Minibinder substitutions against the NTR domain of complement C4

This site on the NTR domain of guinea pig (Cavia porcellus) complement C4 mixes acidic, basic and hydrophobic side chains on helices and adjoining loops, with backbone groups exposed at the end of the chain. A binder has to cover the greasy parts while finding partners for the polar groups it takes out of water.

Target sequence: CPRQRRALERGLQDEDRYRMKFACYHPRVEYGFQVRVLREDSRAAFRLFETKIIQVLHFTKDAKAAADQTRNFLVRDSCRLHLEPGREYLIMGLDGITSDLKGDPQYLLDSKSWIEEMPSERLCRSTRQRAACAQLNDFIQEYSTLGC

Starting design, a 93-residue minibinder: SLEALLKKFAFSGYFGDMLEYRDELKELYDIKEKMEEKAKSDEDQEDARFKVRKILRKILKAFEKKAKGGKEGKKSVQKFKKFLRKIYRALFQ

A model of the two together, with the target as the first chain:
Amino acid sequence: CPRQRRALERGLQDEDRYRMKFACYHPRVEYGFQVRVLREDSRAAFRLFETKIIQVLHFTKDAKAAADQTRNFLVRDSCRLHLEPGREYLIMGLDGITSDLKGDPQYLLDSKSWIEEMPSERLCRSTRQRAACAQLNDFIQEYSTLGC
Amino acid sequence: SLEALLKKFAFSGYFGDMLEYRDELKELYDIKEKMEEKAKSDEDQEDARFKVRKILRKILKAFEKKAKGGKEGKKSVQKFKKFLRKIYRALFQ
């Protein structure tokens, strides 16, 4: 089951180095997105999160992925993962790209997924967390611009 | 090669005056020389890439501050990002 990381939970403790290491070196992820959750639904043994892509950081098999498109993420219901509608998340995964019944891409979240809640604007304005927030934004821009 | 890329853009003036980034470019060359002088472990290569990414991010931030607003500025920033990606690849390939 995937672990959800709370916004800026480790602060400045080299989170960018850990994020880059996960994305590139254990092994290289097949996708990376910043998304906003639109709704949550239950589908038998799975929980489904419909999301809007805010920014594509990386993809290999989902060639049509672009900002403003929707993508569905699934997790086994037994994992009790909750992604809040209206909130944004950084999601990176080593695999799990699959297709729905129509052949459209969808994503199965598991223990090999990085799921990190994006910080609110209010948290990023705080003097305690401003630097950590900037560090996260630097990672997103560096990874989307330079790759591995 | 890195030298060929920098000569092309310095000669053209396409992204403005490359002398603005003289200190950052020196840091990049120092990293390149250190990597060429010794056999490097995977950890050493990860460290070098991390340092280069931070230097290139600093250069990008400075360019973005000077870029024009609107469509023309956004387009020039995207072209500069592609140039920085070429520099990054030249350093590690």

Structures and outcomes here are computed rather than measured, with each substitution's effect inferred from a predicted interface.

The starting design meets the target with its third and fourth helices. Each mutant is made from the running best and compared with it, and every substituted residue belongs to the binder.

Lys81Tyr replaces a helix 4 lysine that rests against the target's Thr145. Predicted affinity decreases sharply. The mutant has no reliable placement on the target, so its contacts cannot be read. The rigid ring or the lost charge could be responsible.

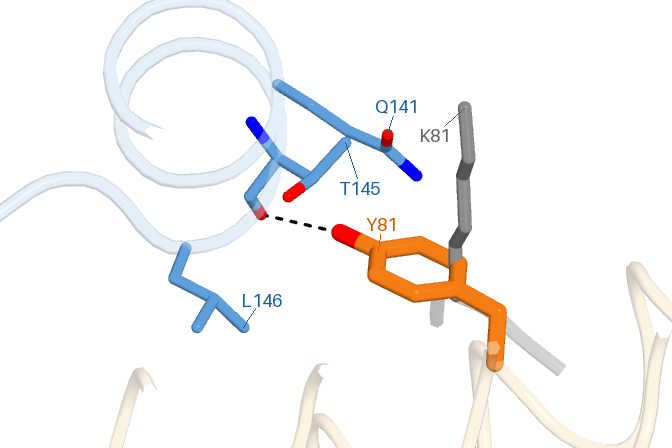
Lys81Tyr, with the old side chain in gray, the new one in orange, and target residues Gln141, Thr145 and Leu146 in blue. These views use one predicted model apiece and draw its polar contacts as dashes; some don't hold up in repeat predictions, and the text doesn't count them.

Arg57His changes a helix 3 arginine that forms a salt bridge with the target's Asp138 and lies against its Gln141 and Glu142. The mutant is predicted to bind more tightly and becomes the running best. Histidine touches the same residues and hydrogen bonds to Asp138. The binder's Leu60 now packs against target Gln141, and its Glu64 hydrogen bonds to that glutamine, while its Arg53 moves a hydrogen bond from the backbone of target Cys148 to that of Gly147. The shorter side chain may let this stretch of helix settle closer.

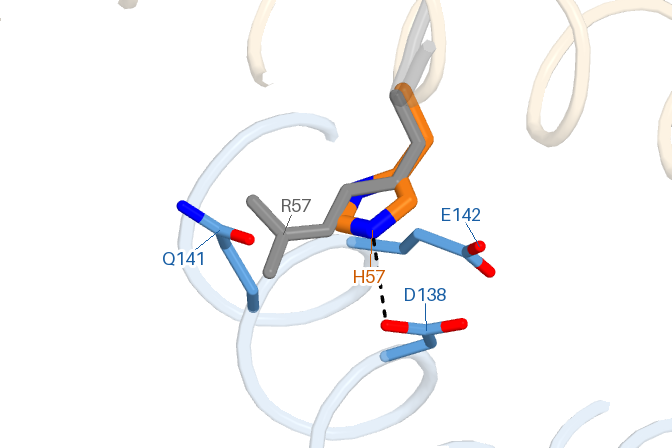
Arg57His beside target Asp138, Gln141 and Glu142.

Arg53Leu alters the helix 3 arginine that bonds to the target's Gly147 backbone and leans on its Met20 and Leu146. Binding is predicted to be far weaker. No dependable pose emerges. Leucine could suit those hydrophobic neighbours, but probably cannot make up for arginine's reach, charge and hydrogen bonding.

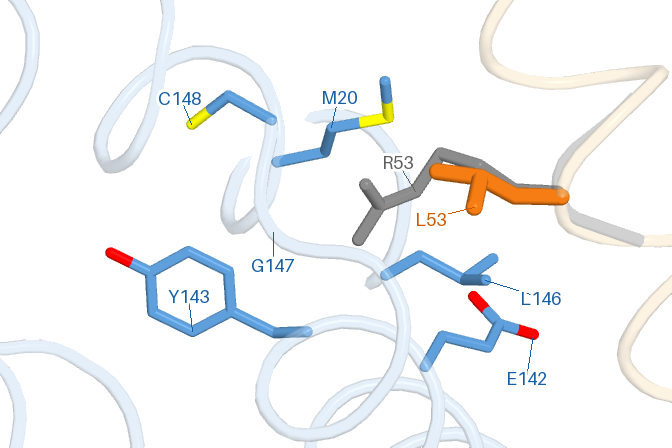
Arg53Leu laid onto the earlier design's pose, near target Met20, Leu146 and Gly147.

Arg53Val puts a smaller, branched residue in place of the same arginine, next to target Met20, Leu146 and Gly147. Predicted affinity decreases steeply. The complex is again unresolved, consistent with a need for a long side chain with a polar tip.

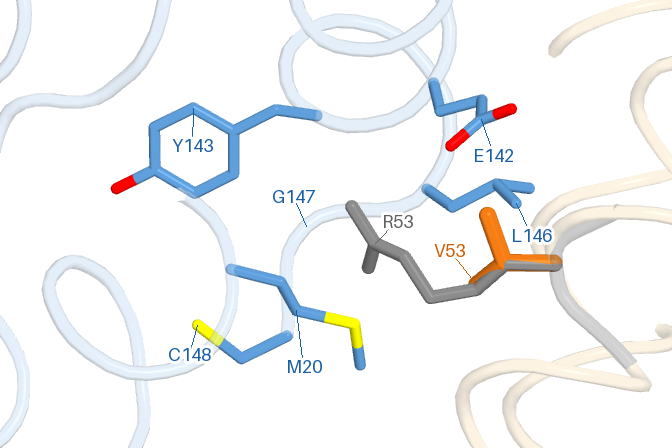
Arg53Val superimposed on the earlier design's pose, with target Met20, Leu146 and Gly147.

Glu64Asp shortens the helix 3 glutamate that hydrogen bonds to target Gln141. Predicted affinity is essentially unchanged, and the running best keeps Glu64. Aspartate makes no lasting contact, which suggests that the bond contributes little, perhaps because water serves equally well as a partner.

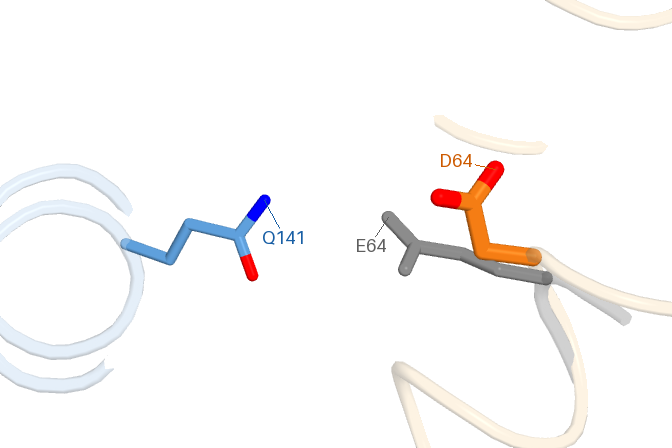
Glu64Asp with target Gln141.

Phe50Ser removes a helix 3 ring that lies against the target's Arg17 and Met20. This mutant is predicted to bind much more weakly. Serine has no stable contact and the binder shifts, losing the salt bridge from its Asp47 to target Arg17, the bond from its Arg53 to target Gly147, and the packing of its Leu60 against target Gln141. The ring probably holds the helix in register by covering the methionine and the aliphatic part of the target's arginine.

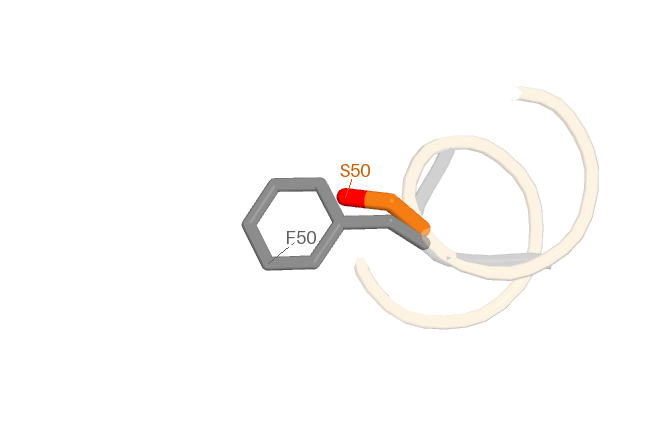
Phe50Ser with the old binder laid onto the new pose and no target residue close enough to draw.

Lys54Phe exchanges a helix 3 lysine that forms salt bridges with target Asp16 and Glu142 and also packs against the latter. A large decrease in predicted affinity follows. The mutant cannot be placed with confidence. A neutral ring would likely crowd these carboxylates while leaving their charge uncompensated.

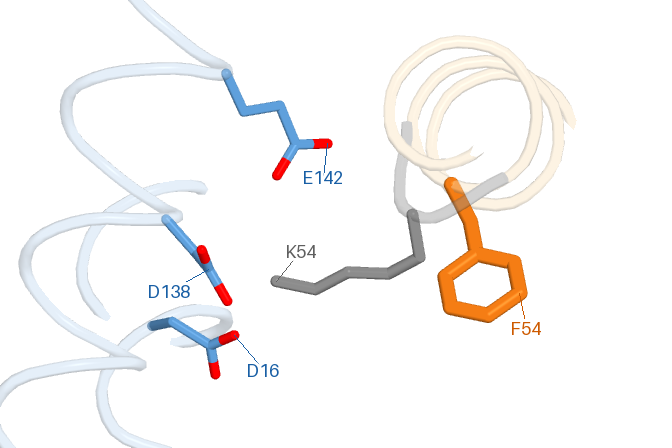
Lys54Phe near target Asp16, Asp138 and Glu142.

Lys81Tyr is now made in the design carrying His57, where the lysine still touches target Thr145. The mutant is predicted to bind far more weakly. Its pose is uncertain, as before, so the change at position 57 does not appear to make tyrosine tolerable.

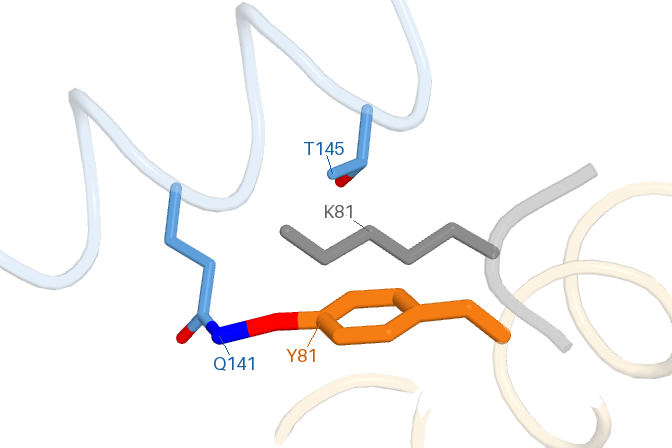
Lys81Tyr with target Gln141 and Thr145.

Lys81His offers a smaller ring at the same contact with target Thr145. Predicted affinity decreases greatly. Histidine still sits against the threonine, so the contact alone does not explain the result. Being mostly neutral, histidine may lack a useful charge.

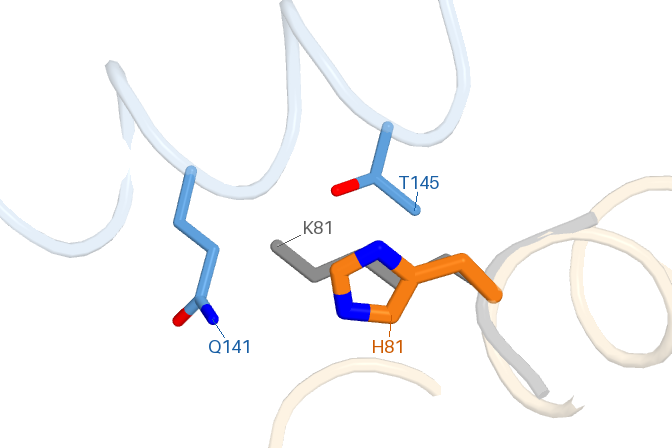
Lys81His beside target Gln141 and Thr145.

Lys81Ser trades the lysine on target Thr145 for a short polar residue. Much weaker binding is predicted. Serine only grazes the threonine, and a new bond from the binder's Arg53 to the target's Cys148 backbone does not compensate. Lost length and lost charge are both plausible causes.

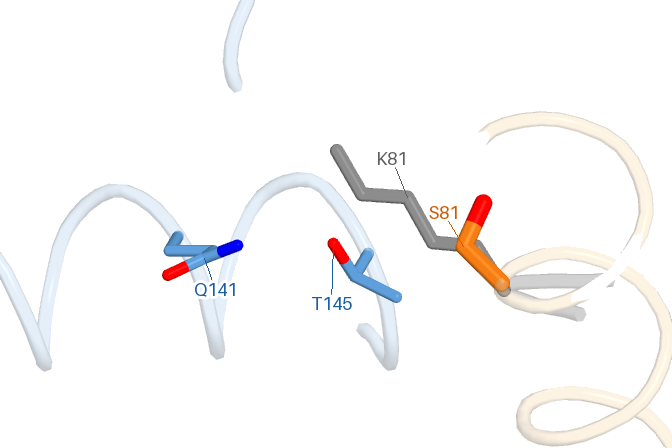
Lys81Ser near target Gln141 and Thr145.

Arg85Tyr replaces a helix 4 arginine that, in the running best, lies against target Leu146. The mutant is predicted to bind much more weakly. Tyrosine keeps that packing, leaving no clear explanation in the contacts. Arginine bonds to the target's Thr145 backbone in the starting design, so its flexible, charged tip may suit the exposed carbonyls at this helix end.

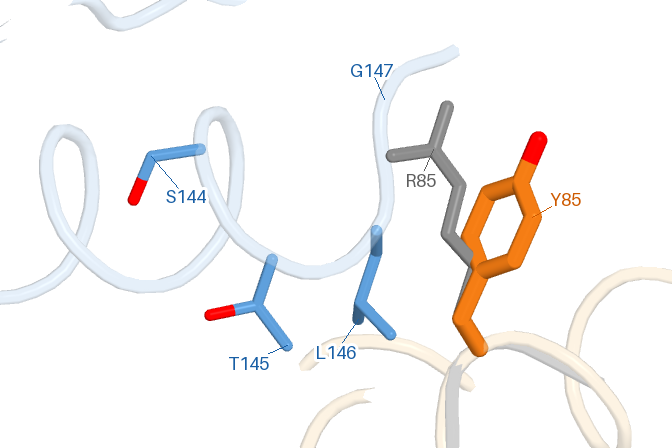
Arg85Tyr with target Ser144, Thr145, Leu146 and Gly147.

Lys81Ile brings a branched hydrocarbon to the lysine's contact with target Thr145. Predicted affinity decreases sharply. Isoleucine retains the contact, while the binder's Arg53 switches its backbone bond from target Gly147 to Cys148. With aromatic, small polar and aliphatic replacements all faring poorly, lysine's charge or flexible reach seems to matter, although no salt bridge is seen.

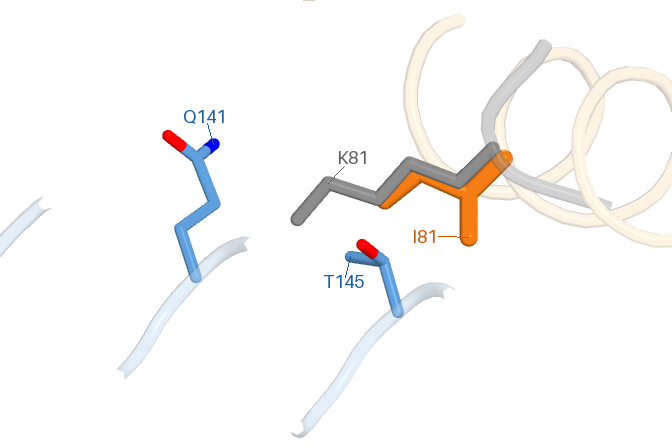
Lys81Ile next to target Gln141 and Thr145.

Arg49Asp reverses the charge of a helix 3 residue that hydrogen bonds to the backbone of target Cys148. Predicted affinity increases, and this mutant, which also carries His57, becomes the running best. Aspartate packs against the target's Met20 and Tyr25 and hydrogen bonds to the tyrosine, while the binder's Glu46 gains packing against target Lys21. A carboxylate is a good acceptor for a tyrosine hydroxyl, and negative charge may also be better suited to a target helix bearing Arg17 and Lys21.

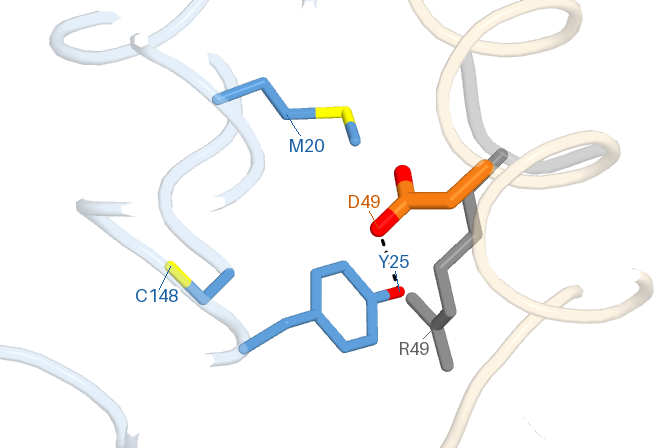
Arg49Asp with target Met20, Tyr25 and Cys148.

Ala90Ser adds a hydroxyl to a helix 4 residue that has no persistent target contact. Predicted affinity stays about level, and the substitution is not carried forward. Serine does not engage the target either, which probably explains the indifference.

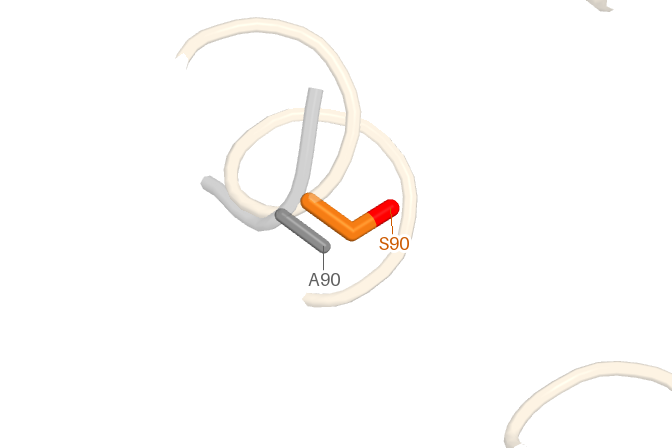
Ala90Ser, with no target residue near enough to be drawn.

Arg53Ala truncates the arginine that contacts target Met20, Leu146 and the Gly147 backbone. The mutant is predicted to bind far more weakly. As with leucine and valine, there is no trustworthy pose. Nonpolar residues of different sizes apparently cannot replace a side chain that combines packing with a charged hydrogen bond donor.

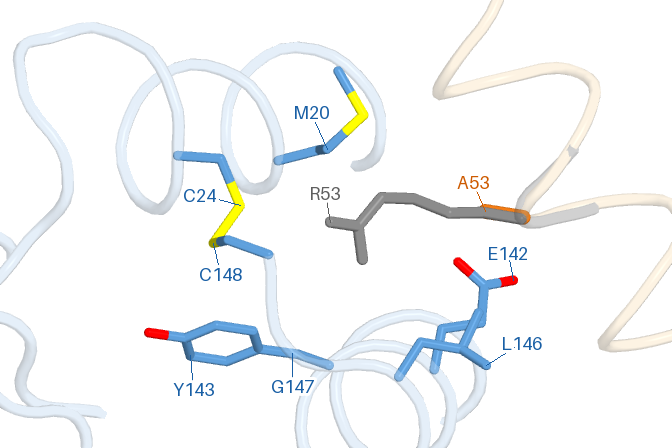
Arg53Ala laid onto the earlier design's pose, among target residues including Met20, Leu146 and Gly147.

Asp42Glu lengthens an acidic helix 3 residue that makes no sustained contact with the target. There is no appreciable change in predicted affinity, so Asp42 stays. Glutamate just brushes target Tyr25, presumably too lightly to matter.

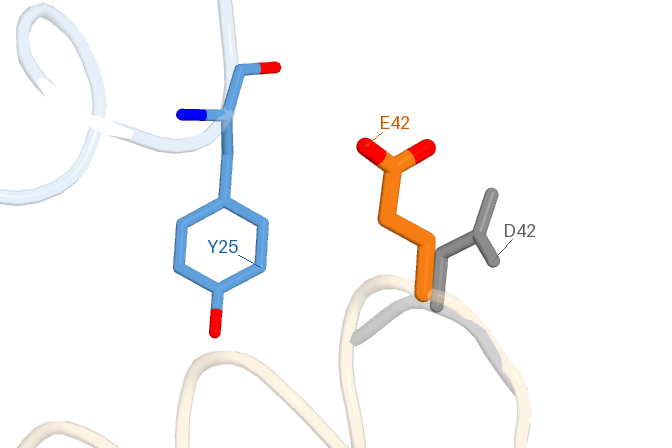
Asp42Glu near target Tyr25.

Lys61Ala trims a helix 3 lysine that pairs with target Asp138 in the starting design but only skims target Gln141 in the running best. The mutant is predicted to bind about as tightly, and Lys61 is retained. Alanine has no lasting contact, while the binder's His57 gains a hydrogen bond to target Glu142 and loses its packing against Gln141. The lysine seems dispensable in this setting.

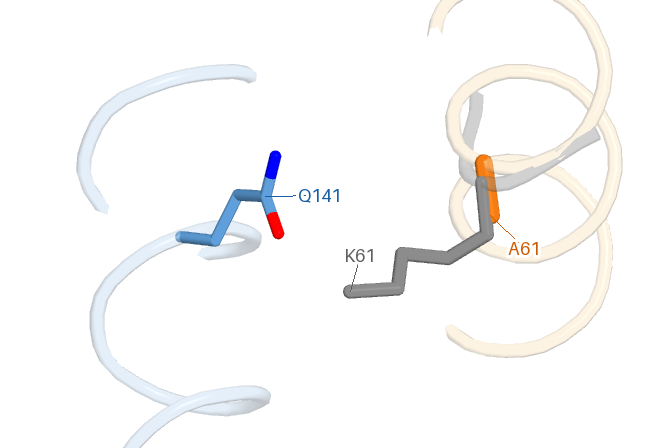
Lys61Ala with target Gln141.

The best design overall carries Arg57His and Arg49Asp. It is predicted to bind much more tightly than the starting design, and its interface is modelled with confidence.

Final sequence: SLEALLKKFAFSGYFGDMLEYRDELKELYDIKEKMEEKAKSDEDQEDADFKVRKILHKILKAFEKKAKGGKEGKKSVQKFKKFLRKIYRALFQ

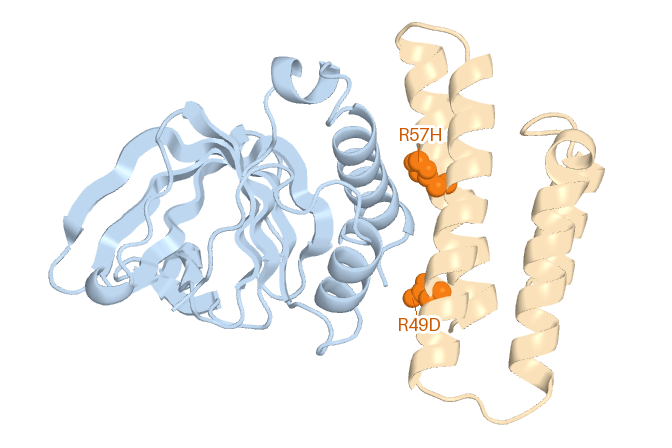
The whole final complex, with the target in pale blue, the binder in pale orange, and the substituted side chains Asp49 and His57 as orange spheres.

The predictions favor a binder whose helix 3 centres on an aromatic ring at position 50, an arginine at 53 and a lysine at 54. Phe50 covers the target's Asp16, Arg17 and Met20. Arg53 spans target Met20 and Leu146 and bonds to the Gly147 backbone, and Lys54 pairs with target Asp16 and Glu142. On either side, the predictions prefer shorter polar residues to arginine: aspartate at 49, facing target Tyr25, and histidine at 57, against target Asp138, Gln141 and Glu142. On helix 4 they favor long, positively charged side chains, with Lys81 against target Thr145 and Arg85 bonding to the backbone of target Ser144 and Thr145.

The final model also pairs the binder's Glu46 and Asp47 with the target's basic patch and sets its Leu56 and Tyr88 against target Leu146, though no mutant tests these positions. The substitutions tried at binder positions 42, 61, 64 and 90 make little predicted difference. The changes to avoid, on these predictions, are shrinking Phe50 to a small polar residue, making position 53 nonpolar, and replacing the positive side chains at 54, 81 or 85 with neutral ones.